Interviewer: What chemical problem does this site pose?

Designer: The target, a STAS domain-containing protein from Gammaproteobacteria, presents a mostly helical surface where small and greasy side chains lie among charged and polar ones. A minibinder has to cover the nonpolar patches without stranding polar groups. All structures and outcomes here are computed, and none has been tested by experiment.

Interviewer: The target sequence is MGNSMDPVHIEHTADTTHVALEAALGIRDARALHEKLNTVLAAATAIVIDGSRIERLDAAAMQVLAGFTRAARQRGLALTWHSPSPVLQQAARVLGLEIILEMAS

The 91-residue starting binder is SVEEIAKKMLEVAKKIAKAKTKKEKEKLIKEFQKLAKELAKELGVKFKPFSPSASLAQLFFYVYEIFYNAGEFTEEMEEFLKAFSEISGFN

What happens when the binder takes Phe60 to Arg, Phe61 to Ile and Ser85 to Met?

Designer: It ranks far lower, with no reliable pose. In the parent, the best design so far, Phe60 grazes target Gln63, Phe61 covers target Ala66, Gly67, Arg70 and Ile100, and Ser85 hydrogen-bonds to the target's Ala60 backbone. Any of the three mutations could be responsible.

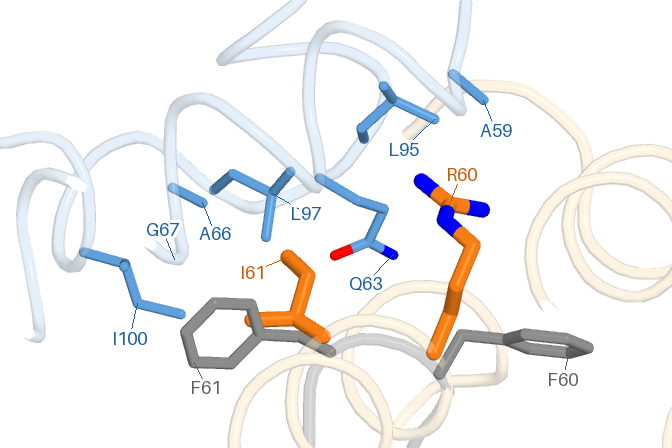
Phe61 to Ile and Phe60 to Arg laid onto the parent's pose near target Gln63, Ala66 and Ile100, with old side chains gray, new ones orange and target residues blue. Only one of the repeated predictions is pictured each time, with dashes for its possible hydrogen bonds; a bond that most other predictions lack is treated as absent in the text.

Interviewer: And Phe61 to Leu, Tyr62 to Glu and Phe84 to Leu?

Designer: The modelled interface improves, and this becomes the parent. On helix 3, Leu61 keeps most of the ring's contacts and adds a backbone hydrogen bond to target Gln63. Glu62 forms a salt bridge with target Arg70, where tyrosine had no lasting partner. Leu84, on helix 4, gives up target Leu95, while binder Ser55 and Gln58 gain hydrogen bonds to the target's Leu95 and Gly96 backbone. The credit cannot be divided.

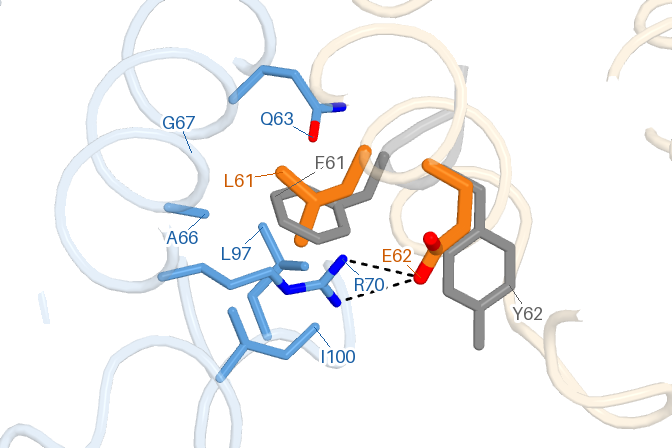
Phe61 to Leu and Tyr62 to Glu beside target Gln63, Ala66, Arg70 and Ile100.

Interviewer: What about Phe73 to Ser, Leu81 to Asn and Asn91 to Arg?

Designer: That scores far below the parent. The loop residue Phe73 rests against target Ala30, Arg31 and His34, all lost with serine. Leu81 fits against target Ala60 and Gln63, whereas asparagine only skims the surface. Arg91 finds no partner. Lost nonpolar coverage is a plausible cause.

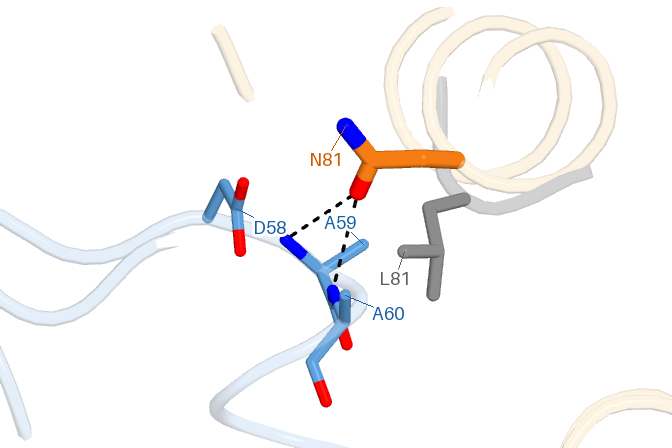
Leu81 to Asn near target Ala59 and Ala60, with the old binder laid onto the new pose.

Interviewer: Leu61 to Glu with Asn91 to Glu?

Designer: The design ranks much lower and cannot be placed with confidence. Burying a carboxylate against target Ala66 and Ile100 is probably costly, though Glu91 might also repel the target's Asp58.

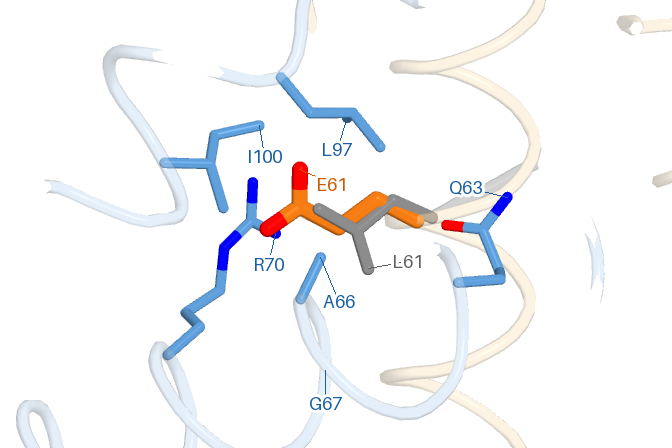
Leu61 to Glu laid onto the parent's pose near target Ala66, Arg70 and Ile100.

Interviewer: How does Leu61 to Asn fare with Ser85 to Ala?

Designer: The modelled interface deteriorates sharply, leaving the pose uncertain. Asparagine is close to leucine in size but polar, and alanine lacks the hydroxyl that serine offers the target backbone. Either could matter.

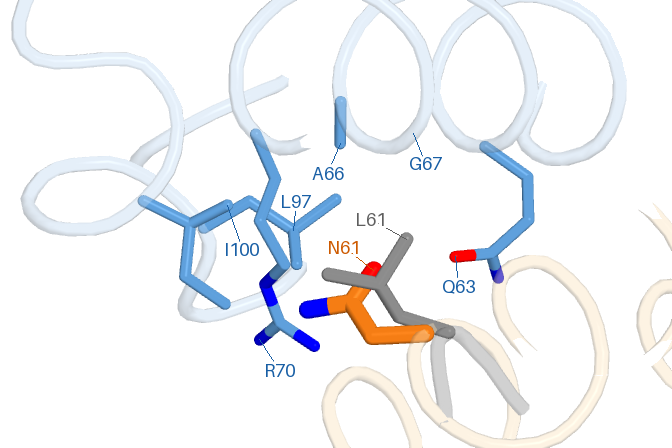
Leu61 to Asn laid onto the parent's pose near target Gln63, Ala66 and Ile100.

Interviewer: Take Lys48 to Glu, Tyr68 to Phe and Leu81 to Val.

Designer: Together they score far below the parent. Phe68 loses tyrosine's hydrogen bond to target Asn38 and its contacts with target Leu41 and Ala71. The shorter Val81 trades target Gln63 for Ile27. Position 48 loses only a glancing contact, but binder Glu62's salt bridge also goes.

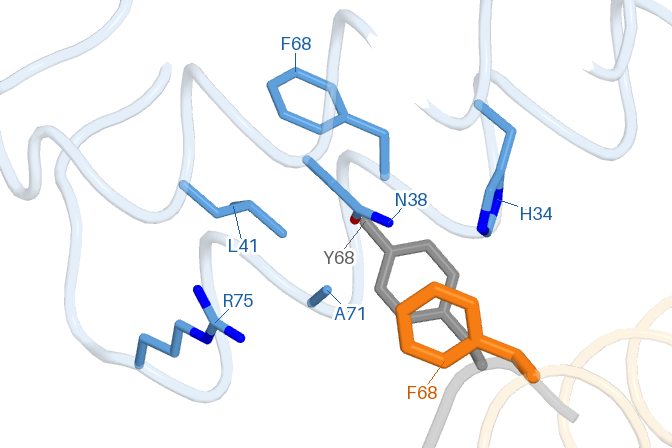
Tyr68 to Phe beside target His34, Asn38, Leu41 and Ala71.

Interviewer: Gln58 to Asn and Leu81 to Lys?

Designer: This ranks far lower, and no dependable pose emerges. Asparagine may be too short to reach the target's Gly96 backbone, and lysine brings charge to where leucine meets target Ala60.

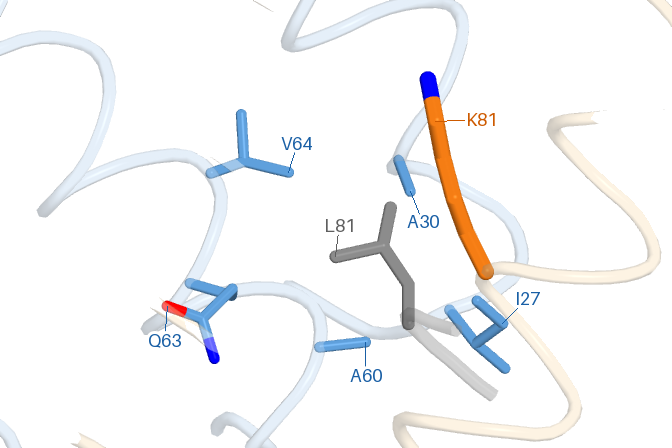
Leu81 to Lys laid onto the parent's pose near target Ala60, Gln63 and Val64.

Interviewer: What follows from Ser55 to Ala, Leu61 to Lys and Tyr68 to Met?

Designer: The modelled interface deteriorates greatly. The binder shifts: Ala55 loses the hydrogen bond to target Leu95, Lys61 only brushes the target around Leu97 and Ile100, and Met68 moves from the target's His34 region to Gln63 and Val64. Lysine may be unwelcome so near target Arg70.

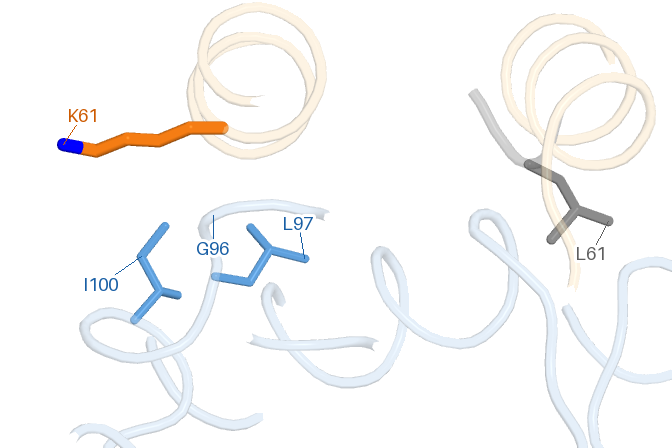
Leu61 to Lys near target Gly96, Leu97 and Ile100, with the old binder laid onto the new pose.

Interviewer: And Gln58 to Leu with Glu62 to Val?

Designer: The pair ranks lower. Both the hydrogen bond to target Gly96 and the salt bridge with target Arg70 disappear, for just a light touch of Leu58 on target Ile100. These positions appear to favor polar groups.

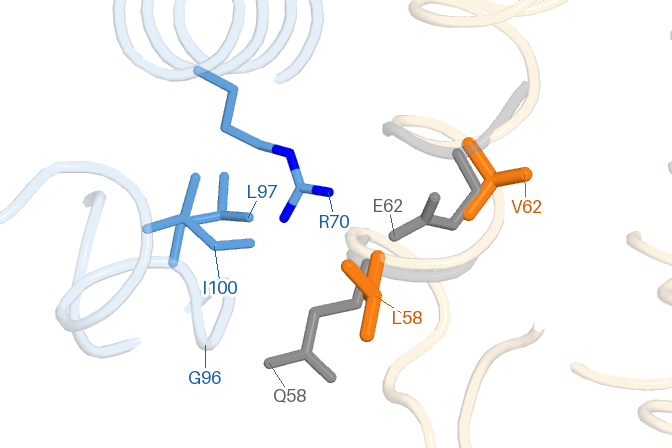
Gln58 to Leu and Glu62 to Val near target Arg70, Gly96 and Ile100.

Interviewer: Leu61 to Ile and Phe90 to Arg?

Designer: They score far below the parent. Ile61 keeps much of leucine's footprint, though not target Arg70. Arg90 loses everything the ring touched in the target: Asp58, Ala59, Ala91, Val94 and Leu95. I suspect that this largely nonpolar patch rejects the charge.

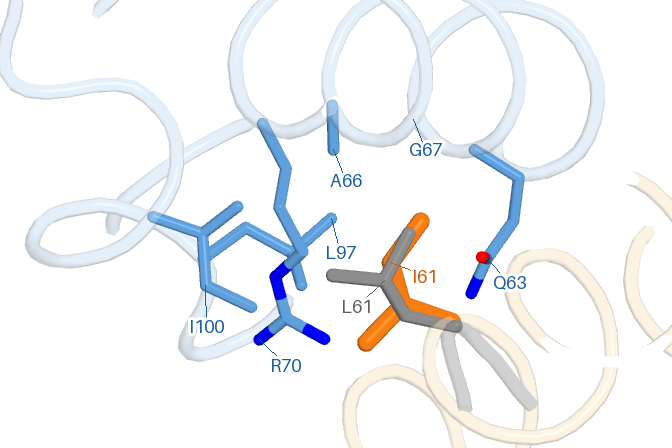
Leu61 to Ile beside target Gln63, Ala66 and Ile100.

Interviewer: What about Lys7 to Glu with Phe90 to Met?

Designer: This ranks higher and is the new parent. Met90, in the terminal loop, covers the same patch and makes a backbone hydrogen bond with target Ala59. Its flexibility may ease the fit. Position 7, on helix 1, has no stable target contact either way, although an indirect effect is possible.

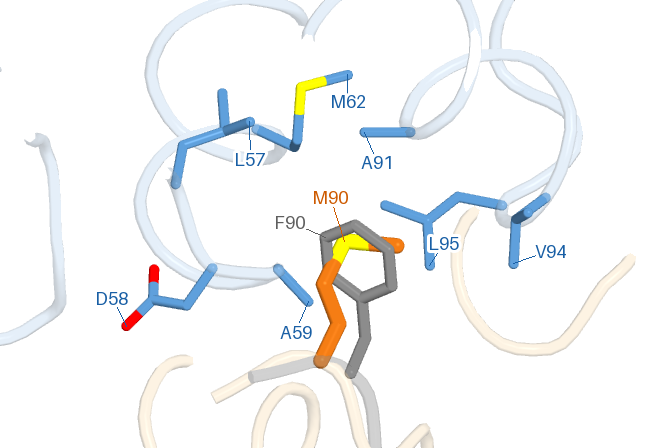
Phe90 to Met among target Asp58, Ala59, Ala91, Val94 and Leu95.

Interviewer: Then Thr74 to Phe, Glu86 to Lys and Met90 to Phe?

Designer: The modelled interface deteriorates. Phe90 keeps the backbone bond but misses target Val94, while positions 74 and 86 stay out of steady contact. That fits a preference for methionine without proving it.

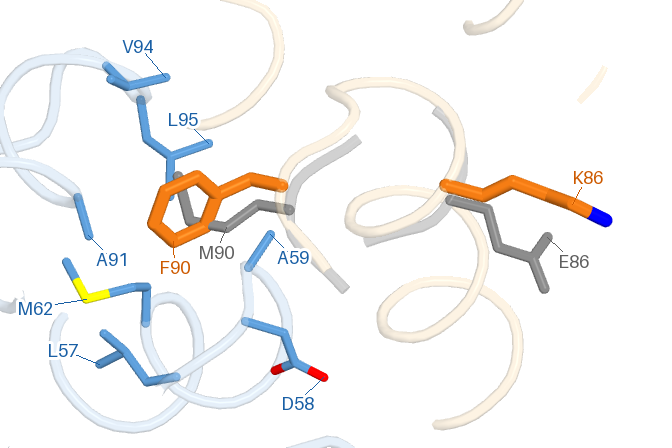
Met90 to Phe and Glu86 to Lys, with target Ala59, Val94 and Leu95.

Interviewer: Phe73 to Thr and Leu84 to Phe?

Designer: That scores below the parent. Thr73 retains only target Arg31, without the backbone hydrogen bond. Phe84 regains target Leu95, but binder Ser55, Ala57 and Gln58 lose their hold on that loop region, perhaps crowded by the ring.

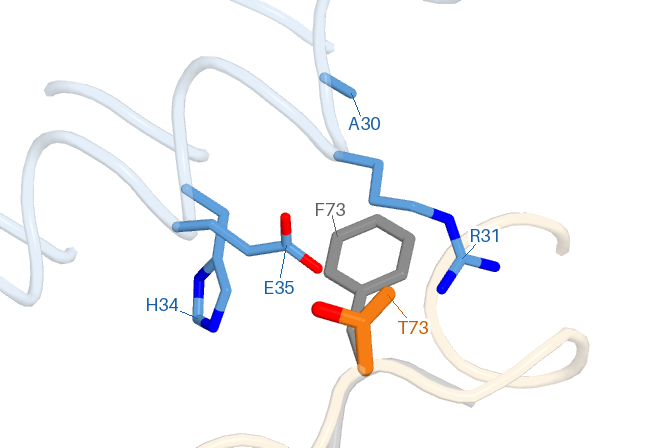
Phe73 to Thr beside target Ala30, Arg31 and His34.

Interviewer: How about Leu61 to Tyr with Met77 to Tyr?

Designer: The design ranks far lower. Tyr61 keeps leucine's neighbors, and Tyr77 swaps a faint contact with target His34 for one with Val64, so those contacts explain little. Elsewhere, binder Glu62 loses its salt bridge, possibly because of the added bulk.

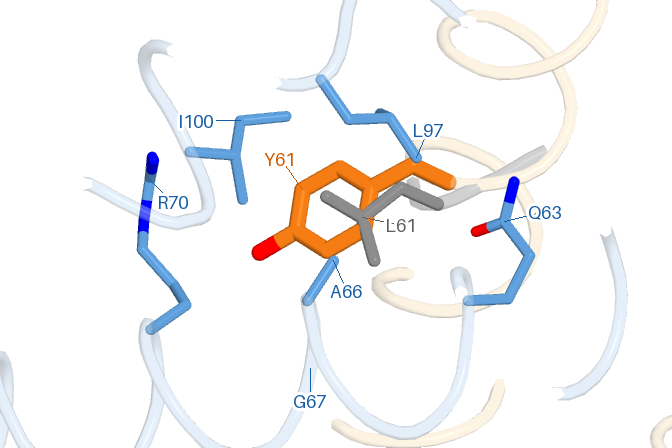
Leu61 to Tyr beside target Ala66, Arg70 and Ile100.

Interviewer: Tyr68 to Lys and Ser85 to Asn?

Designer: The modelled interface improves, so both carry forward. Asn85 preserves hydrogen bonds to the target's Ala59 and Ala60 backbone and adds one to target Asp58, which may explain the gain. Lys68 keeps only target His34, suggesting that tyrosine's bond to target Asn38 is dispensable.

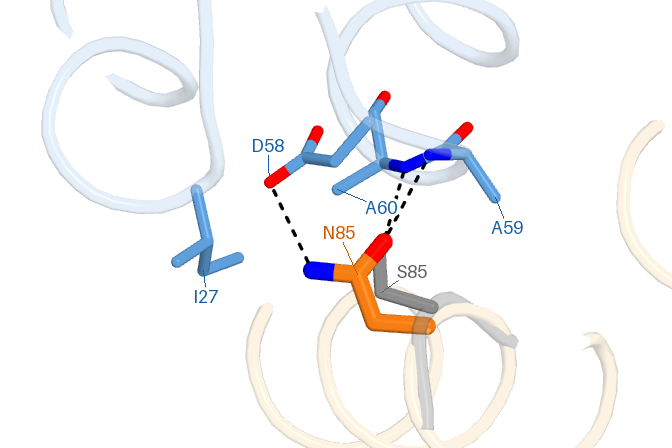
Ser85 to Asn beside target Asp58, Ala59 and Ala60.

Interviewer: And Glu65 to Leu with Leu81 to Ala?

Designer: These score far below the parent. Leu65 still touches target Arg70 but cannot form glutamate's salt bridge. Ala81 no longer reaches target Gln63, and the binder's backbone hydrogen bonds to that residue vanish too.

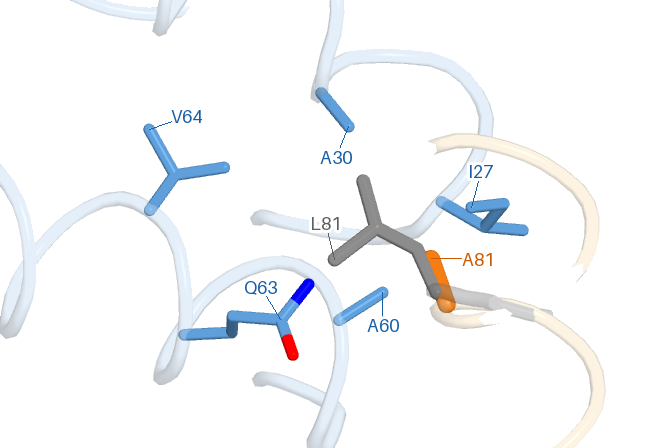
Leu81 to Ala near target Ala60, Gln63 and Val64.

Interviewer: Which design comes out best overall?

Designer: The one carrying Lys7 to Glu, Phe61 to Leu, Tyr62 to Glu, Tyr68 to Lys, Phe84 to Leu, Ser85 to Asn and Phe90 to Met. It ranks far higher than the start, with a confident predicted interface.

Its sequence is SVEEIAEKMLEVAKKIAKAKTKKEKEKLIKEFQKLAKELAKELGVKFKPFSPSASLAQLFLEVYEIFKNAGEFTEEMEEFLKALNEISGMN

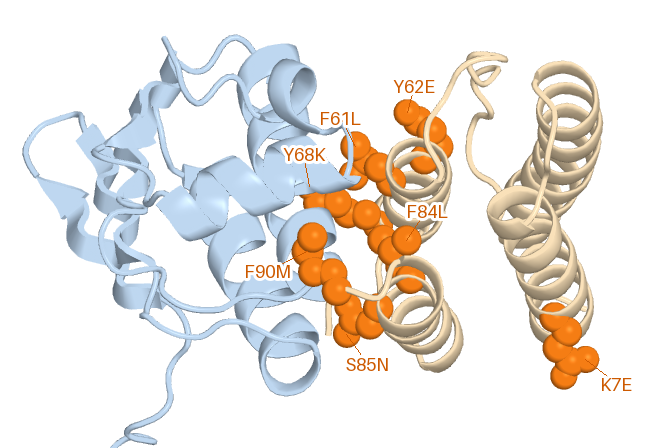
The final complex, with the target pale blue, the binder pale orange and side chains that differ from the start as orange spheres.

Interviewer: So what does this target want from a binder?

Designer: The predictions favor nonpolar anchors of the right size: Leu61 against target Ala66 and Ile100, Leu81 and Leu84 around target Gln63, Phe73 over target Arg31 and His34, and Met90 by target Val94 and Leu95. Around them, they favor Glu62 and Glu65 pairing with target Arg70, and Ser55, Gln58 and Asn85 hydrogen-bonding to the target's backbone.

Since mutations always come in groups, individual preferences remain inferences. Still, the predictions argue against charge at binder positions 61, 81 and 90, shrinking 73 or 81, and replacing the partners of target Arg70 with greasy side chains.